Redesigning a minibinder against a phage head-tail connector protein

The target is a phage gp6-like head-tail connector protein from Actinomycetes, possibly a single domain of it: MALLTLDEAKAQLNLTTVTHDVELQAYVDSITAMVEWYVGPVEPQSVTETVNGRRGTLCLTRIPVVSLTSFTPILTGGTALTVADVTVDPLTGVVRRKDGGTFCGGPWTAAYTAGRDAVPPTLNLAARMLIQHLWRTQQGPGRPGLGGADDFDVTQPVPGFGYAVPNRVLQLLQPYRLPPGVA

The starting binder is a 71-residue helical miniprotein: DEMKELYEKLKEKVSKVDDEYIKEVLENLGEAYEVYKKLGEKEMNKKYLSSNYERTLYNMERYIEKAESLQ

Here is the predicted structure of the unmutated complex.
Amino acid sequence: MALLTLDEAKAQLNLTTVTHDVELQAYVDSITAMVEWYVGPVEPQSVTETVNGRRGTLCLTRIPVVSLTSFTPILTGGTALTVADVTVDPLTGVVRRKDGGTFCGGPWTAAYTAGRDAVPPTLNLAARMLIQHLWRTQQGPGRPGLGGADDFDVTQPVPGFGYAVPNRVLQLLQPYRLPPGVA
Amino acid sequence: DEMKELYEKLKEKVSKVDDEYIKEVLENLGEAYEVYKKLGEKEMNKKYLSSNYERTLYNMERYIEKAESLQ
């Protein structure tokens, strides 16, 4: 399920024609990338990565975690690791064994699904507010660098985006922001 | 304090490489470390904070190894 569909964007802007569809889709894509920078993937995605154990834990890089698929030993003679024998904290990607044991005999290739099965309504609201903001400011003479900047005091969440994000949108994103401790 | 030892080791390894991404990683992990230095035992009993503490330790070791591979 997408963060913001083209139809939702058009509804937010009271547009009923196809005249602007290509441009609006570009805004939807840009907004989705910005939000995912803050909160992680909003749709399910398959991930594989190499992981090692560290005592009683190992950590998956892509979060939030939806489900685990497999752990495959990389080394000849490596230790089997079965998904049913572990738990994962979805918000941090921390994996522990259900028996309290350690993760010896790695590394493994971990296969798992990251992202979200459903878009939280709050994130969809943030996306709708942001597209309305960007659409209004783009219709004026103000483009980035030519007076198109609004007067909101915001931090740009992804390098290379040429627009400011309203503080109200950032407040809606904050509860879903990825935890500190790695990008 | 294990996190202190890992963070100091990470700083030392990162200082020996010229890689902008791993320098950004060091700063991010340093910010997390500053948070945990100030937390008391009561706050550390919350499941989210203890889980992210372990994630932070894990990532310090992960990036120590990465920095060593870049030398």
């Amino acid at each position: 399920m997408a963060l913001l569909t083209l139809d939702e964007a058009k509804a937010q802007l009271n547009l009923t024609t196809v005249t602007h569809d290509v441009e609006l889709q570009a805004y939807v894509d840009s907004i989705t990338a910005m939000v995912e920078w803050y909160v992680g993937p909003v749709e399910p995605q398959s991930v594989t990565e190499t992981v090692n154990g560290r005592r009683g834990t190992l950590c998956l890089t892509r979060i939030p975690v939806v489900s685990l698929t497999s752990f495959t030993p990389i080394l000849t003679g490596g230790t089997a690791l079965t998904v049913a024998d572990v738990t994962v904290d979805p918000l941090t990607g921390v994996v522990r064994r259900k028996d309290g044991g350690t993760f010896c005999g790695g590394p493994w290739t971990a296969a798992y699904t990251a992202g979200r099965d459903a878009v939280p309504p709050t994130l969809n609201l943030a996306a709708r507010m942001l597209i309305q903001h960007l659409w209004r400011t783009q219709q004026g003479p103000g483009r980035p660098g030519l007076g198109g900047a609004d007067d909101f005091d915001v931090t740009q969440p992804v390098p290379g985006f040429g627009y400011a994000v309203p503080n109200r949108v950032l407040q809606l994103l904050q509860p879903y922001r990825l935890p500190p401790g790695v990008a | 304090d294990e996190m202190k030892e890992l963070y100091e080791k990470l700083k030392e390894k990162v200082s020996k490489v010229d890689d902008e991404y791993i320098k950004e990683v060091l700063e991010n992990l340093g910010e997390a470390y500053e948070v945990y230095k100030k937390l008391g035992e009561k706050e550390m009993n919350k499941k989210y904070l203890s889980s992210n503490y372990e994630r932070t330790l894990y990532n310090m070791e992960r990036y120590i190894e990465k920095a060593e591979s870049l030398q």

The binder first meets the site mainly through helix 4, which lies against target C59, T61, D89 and T92 and reaches the loop from P179 to V182. Helix 2 touches that loop too, while binder E2 and E61 pair with target R54, and E2 also with target R55. All structures here are modelled, and every verdict on binding is a prediction drawn from the modelled interface, with nothing measured. Each candidate is made from the running best and compared with it, and edits always refer to the binder.

1. The first candidate combines L29→K, E54→I and Y58→F. L29 rests on target G181, E54 only grazes the target, and Y58 lies against target N52, R54, L58 and C59, hydrogen bonding to the N52 backbone. The set is predicted to be deleterious and is dropped. The model finds no reliable placement for the binder, so there are no new contacts to tell us which edit is responsible.

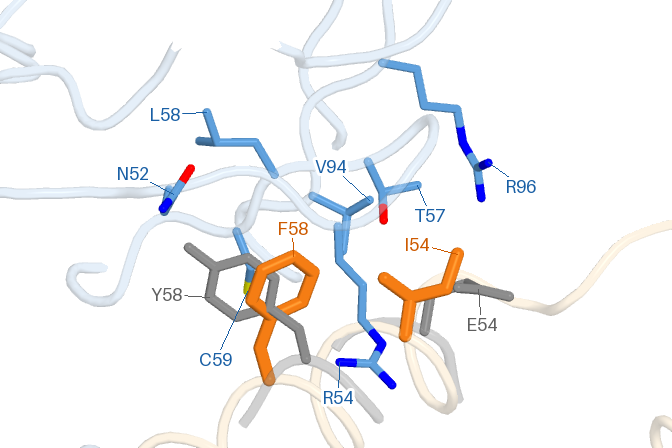
Y58→F and E54→I near target N52, R54, C59 and R96, with old side chains gray, new ones orange and target residues blue. Here and below, any dashes link polar atoms that lie close in one sampled model; only those that persist from model to model count as bonds in the text.

2. Next come N52→Q, R55→H and L57→V, all on helix 4. Binder N52 and R55 both touch target T92 and hydrogen bond to the backbone of the P179–P180 stretch, while L57 leans on target R54. The prediction is deleterious, and the starting design stays. Again the pose is uncertain. Histidine lacks arginine's reach and has fewer hydrogen bond donors, a plausible cost, though the other edits may contribute.

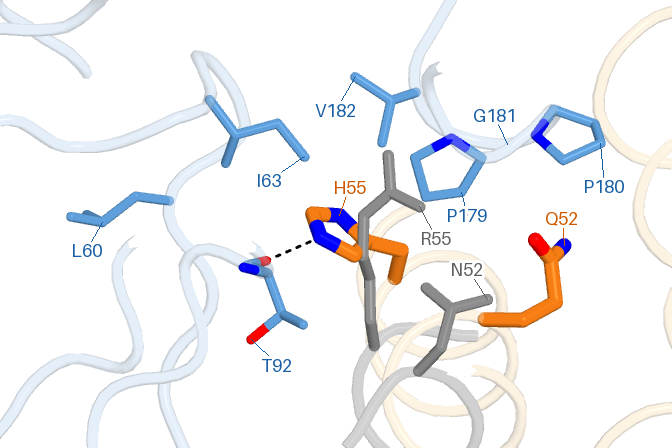
R55→H and N52→Q beside target T92, P179 and P180.

3. This candidate carries E2→D, E54→I and R55→E. E2 forms salt bridges with target R54 and R55, E54 is barely engaged, and binder R55 sits between target C59, T92 and the P179–P180 backbone. The edits are predicted to be strongly deleterious and are discarded. No dependable pose emerges. One suspect is the charge reversal, since a carboxylate cannot donate hydrogen bonds to backbone carbonyls as arginine can.

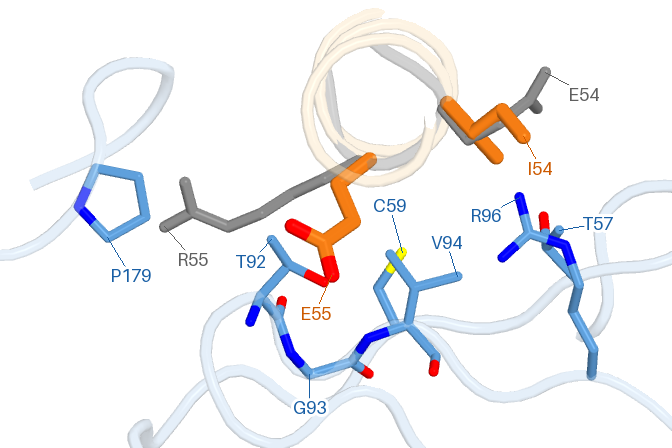
R55→E and E54→I, laid onto the earlier design's pose, near target T57, C59, T92 and P179.

4. Y48→F removes the hydroxyl from a helix 4 tyrosine that just brushes target T92 and P180. This is predicted to be beneficial, giving a new running best. F48 settles against target L91, T92 and P179, and binder A32 and R55 pick up contacts with target P180 and G181. Without a hydroxyl to satisfy, the ring probably fits more easily against this largely nonpolar surface.

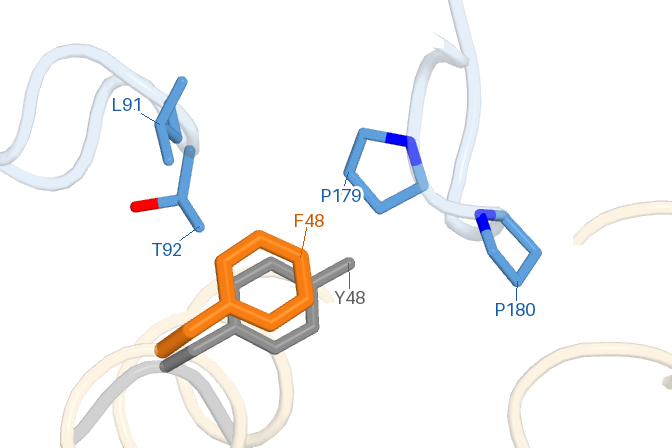
Y48→F beside target L91, T92, P179 and P180.

5. Now E24→Y, K47→P and N52→L go in together. Neither E24 nor K47 has a lasting contact, whereas binder N52 touches target T92 and P179 and bonds to the P180 backbone. The combination is predicted to be beneficial and is carried forward. Y24 lies on target W37 and P159 and hydrogen bonds to target R177, and binder Y21 joins it at W37. L52 keeps the packing without the hydrogen bond, and P47 hardly reaches target D89. Some contacts go, including the bond from binder S51 to D89, but binder S50 gains one to target R96. The new aromatic patch is an attractive explanation, although no edit is tested alone.

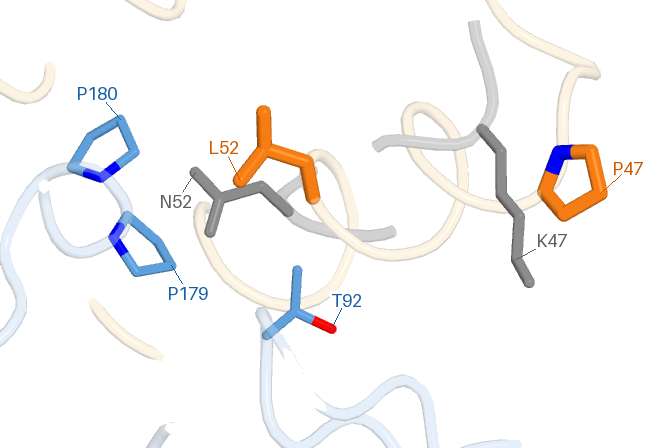
N52→L and K47→P, with target T92, P179 and P180.

6. V25→R is paired with Y58→F. V25, on helix 2, skims target G181, and Y58 at this stage rests only on target C59. A beneficial effect is predicted, and both edits are kept. R25 reaches the backbone of target W37 and lies along A183, while F58 covers target C59 and T61. Binder R55 and N59 gain bonds to the target V182 backbone, though Y24 loses its bond to R177. Arginine's length seems to let it span two parts of the site. Y58→F also appeared in the first candidate, so its fortunes may depend on its company.

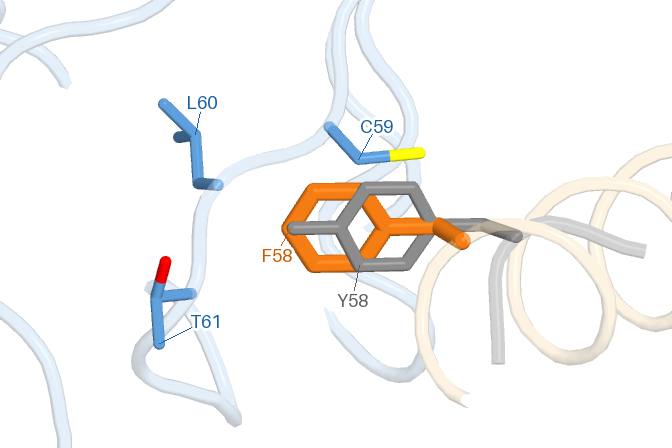
Y58→F beside target C59, L60 and T61.

7. The edits here are R25→K, R55→M and L57→T. R25 bonds to the target W37 backbone, binder R55 now bonds to the backbones of target L60, T61, T92 and V182, and L57 barely meets target R54. The result is predicted to be strongly deleterious, so the running best stands. K25 trades W37 for the target V182 backbone, and T57 hydrogen bonds to target R54. M55 packs widely, from target C59 to V182, but makes none of the arginine's hydrogen bonds. That loss is the likeliest cause, and it suggests that filling the space is not enough.

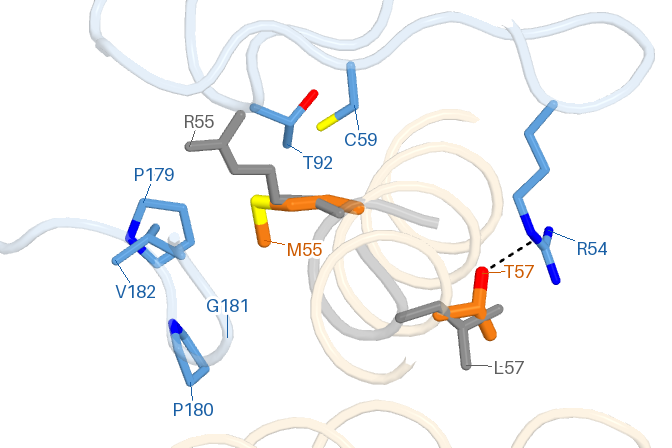
R55→M and L57→T among target R54, C59, T92 and P179 to V182.

8. N28→E, K42→E and Y63→N follow. N28 bonds to the backbone of target G181, K42 has no steady contact, and Y63 both touches target A183 and bonds to its backbone. Predicted to be beneficial, this candidate becomes the running best. E28 keeps the G181 bond, packs on target P180 and adds a salt bridge to target R177. N63 also bonds to the G181 backbone, and E42 stays clear of the target. Binder Y21 engages target P159 and Y24 regains R177, while a few contacts lapse, including the salt bridge from binder E54 to target R54. The new charge pair probably helps, though three residues change at once.

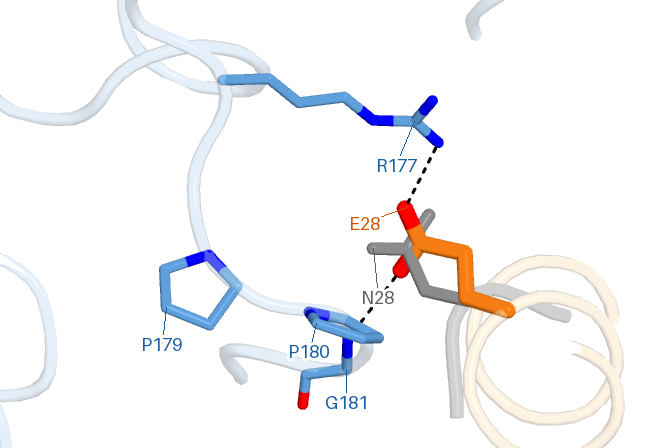
N28→E beside target R177, P180 and G181.

9. E28→L alone replaces the glutamate that contacts target R177, P180 and G181 with a nonpolar residue of similar size. It is predicted to be strongly deleterious and is not kept. Leucine scarcely touches any of the three, binder Y21 loses its packing on target P159, and R25 loses its packing on target W37 and its bond to V182. Because this edit is isolated, it is good evidence that E28 matters, probably by anchoring helix 2 through its polar contacts.

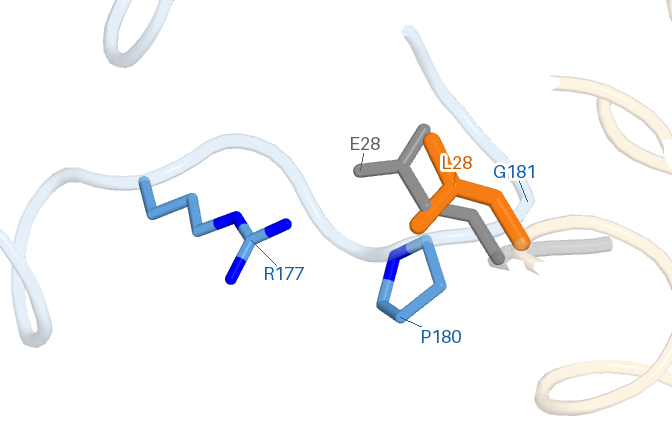
E28→L beside target R177, P180 and G181.

10. This candidate has I22→L, Y36→F and S51→D. The first two positions make no regular contact, while S51 lies against target D89, T92 and V94 and hydrogen bonds to R96. The predicted effect is neutral, and the running best is retained. L22 and F36 remain off the interface. D51 forms a salt bridge with target R96 but also sits close to the negative charge of D89, so attraction and repulsion may cancel.

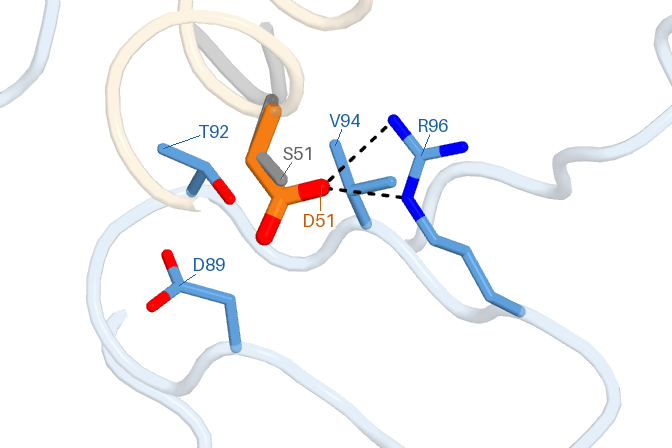
S51→D among target D89, T92, V94 and R96.

11. S50→V, S51→A and N59→Y alter three small polar residues on helix 4. Both serines hydrogen bond to target R96, and N59 bonds to the target P180 backbone while touching G181 and V182. The trio is predicted to be strongly deleterious and is set aside. The binder can no longer be placed with confidence. Losing both hydroxyls near R96 could be responsible, as could crowding the loop with a tyrosine.

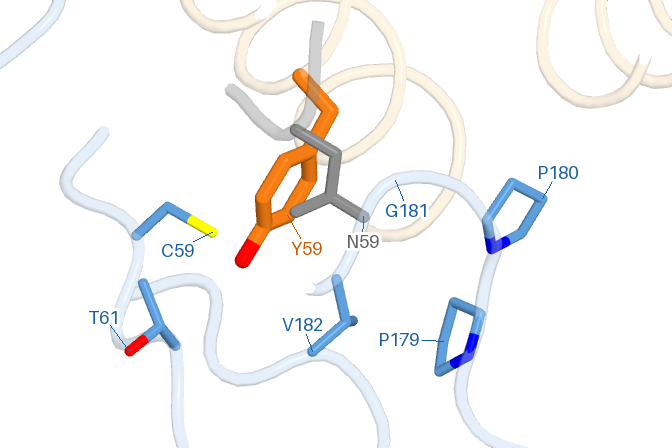
N59→Y near target C59, T61 and P179 to V182.

12. L29→S comes with S50→Y. L29 covers target P180 and G181, and S50 bonds to target R96. Here the prediction is strongly deleterious, and neither edit survives. S29 loses steady contact, Y50 only grazes R96, and binder A32 and R55 slip off target P180 and P179, respectively. Serine is probably too small to cover the loop, and tyrosine too long to reproduce the serine's hydrogen bond.

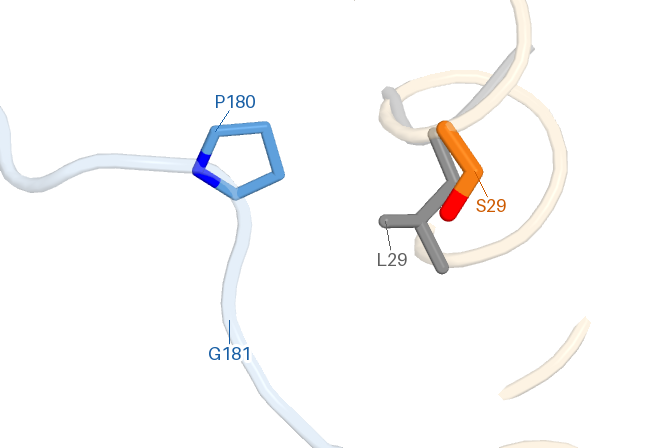
L29→S beside target P180 and G181.

13. Next are Y21→F, Y24→Q and R55→H. Y21 packs on target P159 and bonds to its backbone, and Y24 contacts target W37, P157, P159 and R177. Binder R55 bonds to the backbones of target L60, T61 and T92. These edits are predicted to be deleterious, leaving the running best in place. F21 keeps only the packing, Q24 has no lasting contact, and H55 touches target T92 and P179 without hydrogen bonding. Binder F58 gains packing on target R54, T57 and L58, apparently too little to offset losses on both helices.

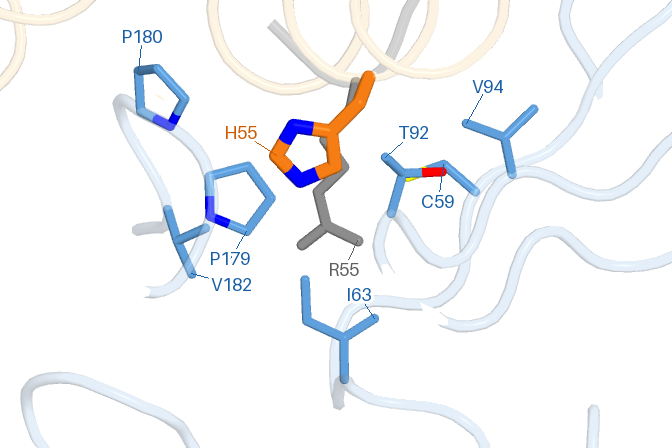
R55→H near target I63, T92 and P179.

14. L29→W, L52→A and R55→L all change residues facing the target's P179–G181 stretch. L29 lies on P180 and G181, L52 on target T92 and P179, and binder R55 touches those two while making its backbone bonds. The candidate is predicted to be strongly deleterious and is dropped. With no trustworthy pose, I can only infer that tryptophan may crowd the loop, alanine may leave a gap, and leucine cannot replace arginine's hydrogen bonds.

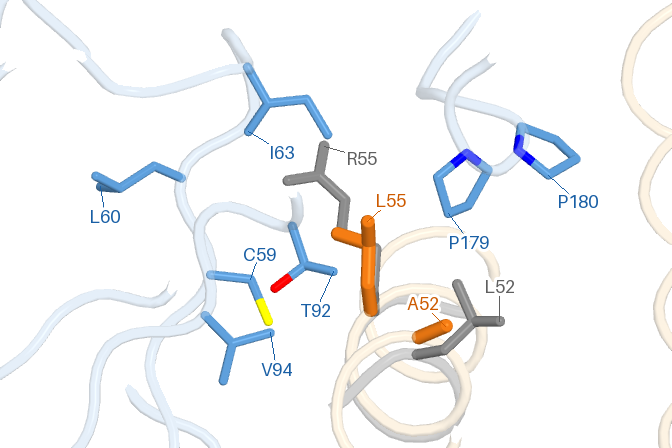
R55→L and L52→A near target L60, I63, T92 and P179.

15. L49→V is combined with S51→D. L49 has no persistent contact, and S51 sits between target D89 and R96, bonding to the latter. The pair is predicted to be neutral and is not adopted. V49 stays off the target, and D51 again pairs with R96 while lying near D89. The repeat supports the idea that an acid gains about as much as it pays here.

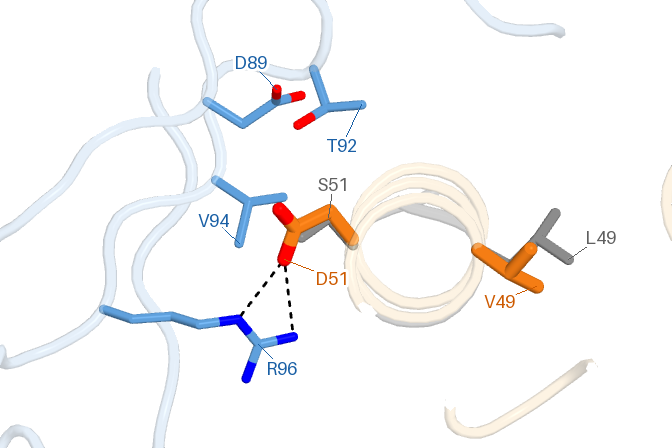
S51→D and L49→V, with target D89, T92, V94 and R96.

The best design overall is candidate 8, which carries E24→Y, V25→R, N28→E, K42→E, K47→P, Y48→F, N52→L, Y58→F and Y63→N. Its modelled interface is confident, and it is predicted to bind far better than the starting design.

Its sequence is: DEMKELYEKLKEKVSKVDDEYIKYRLEELGEAYEVYKKLGEEEMNKPFLSSLYERTLFNMERNIEKAESLQ

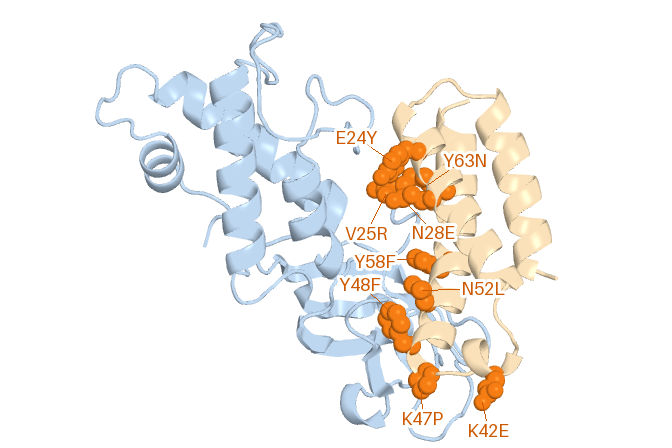
The whole final complex, with the target pale blue, the binder pale orange and side chains that differ from the start as orange spheres.

The predictions favor a binder that holds the target's P179–V182 loop between helices 2 and 4. On helix 2, they favor glutamate at 28 against target R177, tyrosines at 21 and 24 over the W37 and P159 patch, arginine at 25, and leucine at 29 on P180 and G181. On helix 4, they favor phenylalanine at 48 against target L91, leucine at 52 on T92 and P179, and arginine at 55 bonding to the target backbone. Small polar residues at 50, 51 and 59 meet target R96 and the loop, while binder E2 and E61 keep their salt bridges to target R54.

Only positions 28 and 48 are tested singly, so the other preferences are less certain. The predictions argue against leucine in place of E28, and every candidate that replaces binder R55, L29 or S50 fares worse, though always alongside other edits. An acid at 51 brings no predicted gain, probably because target D89 lies so close to R96.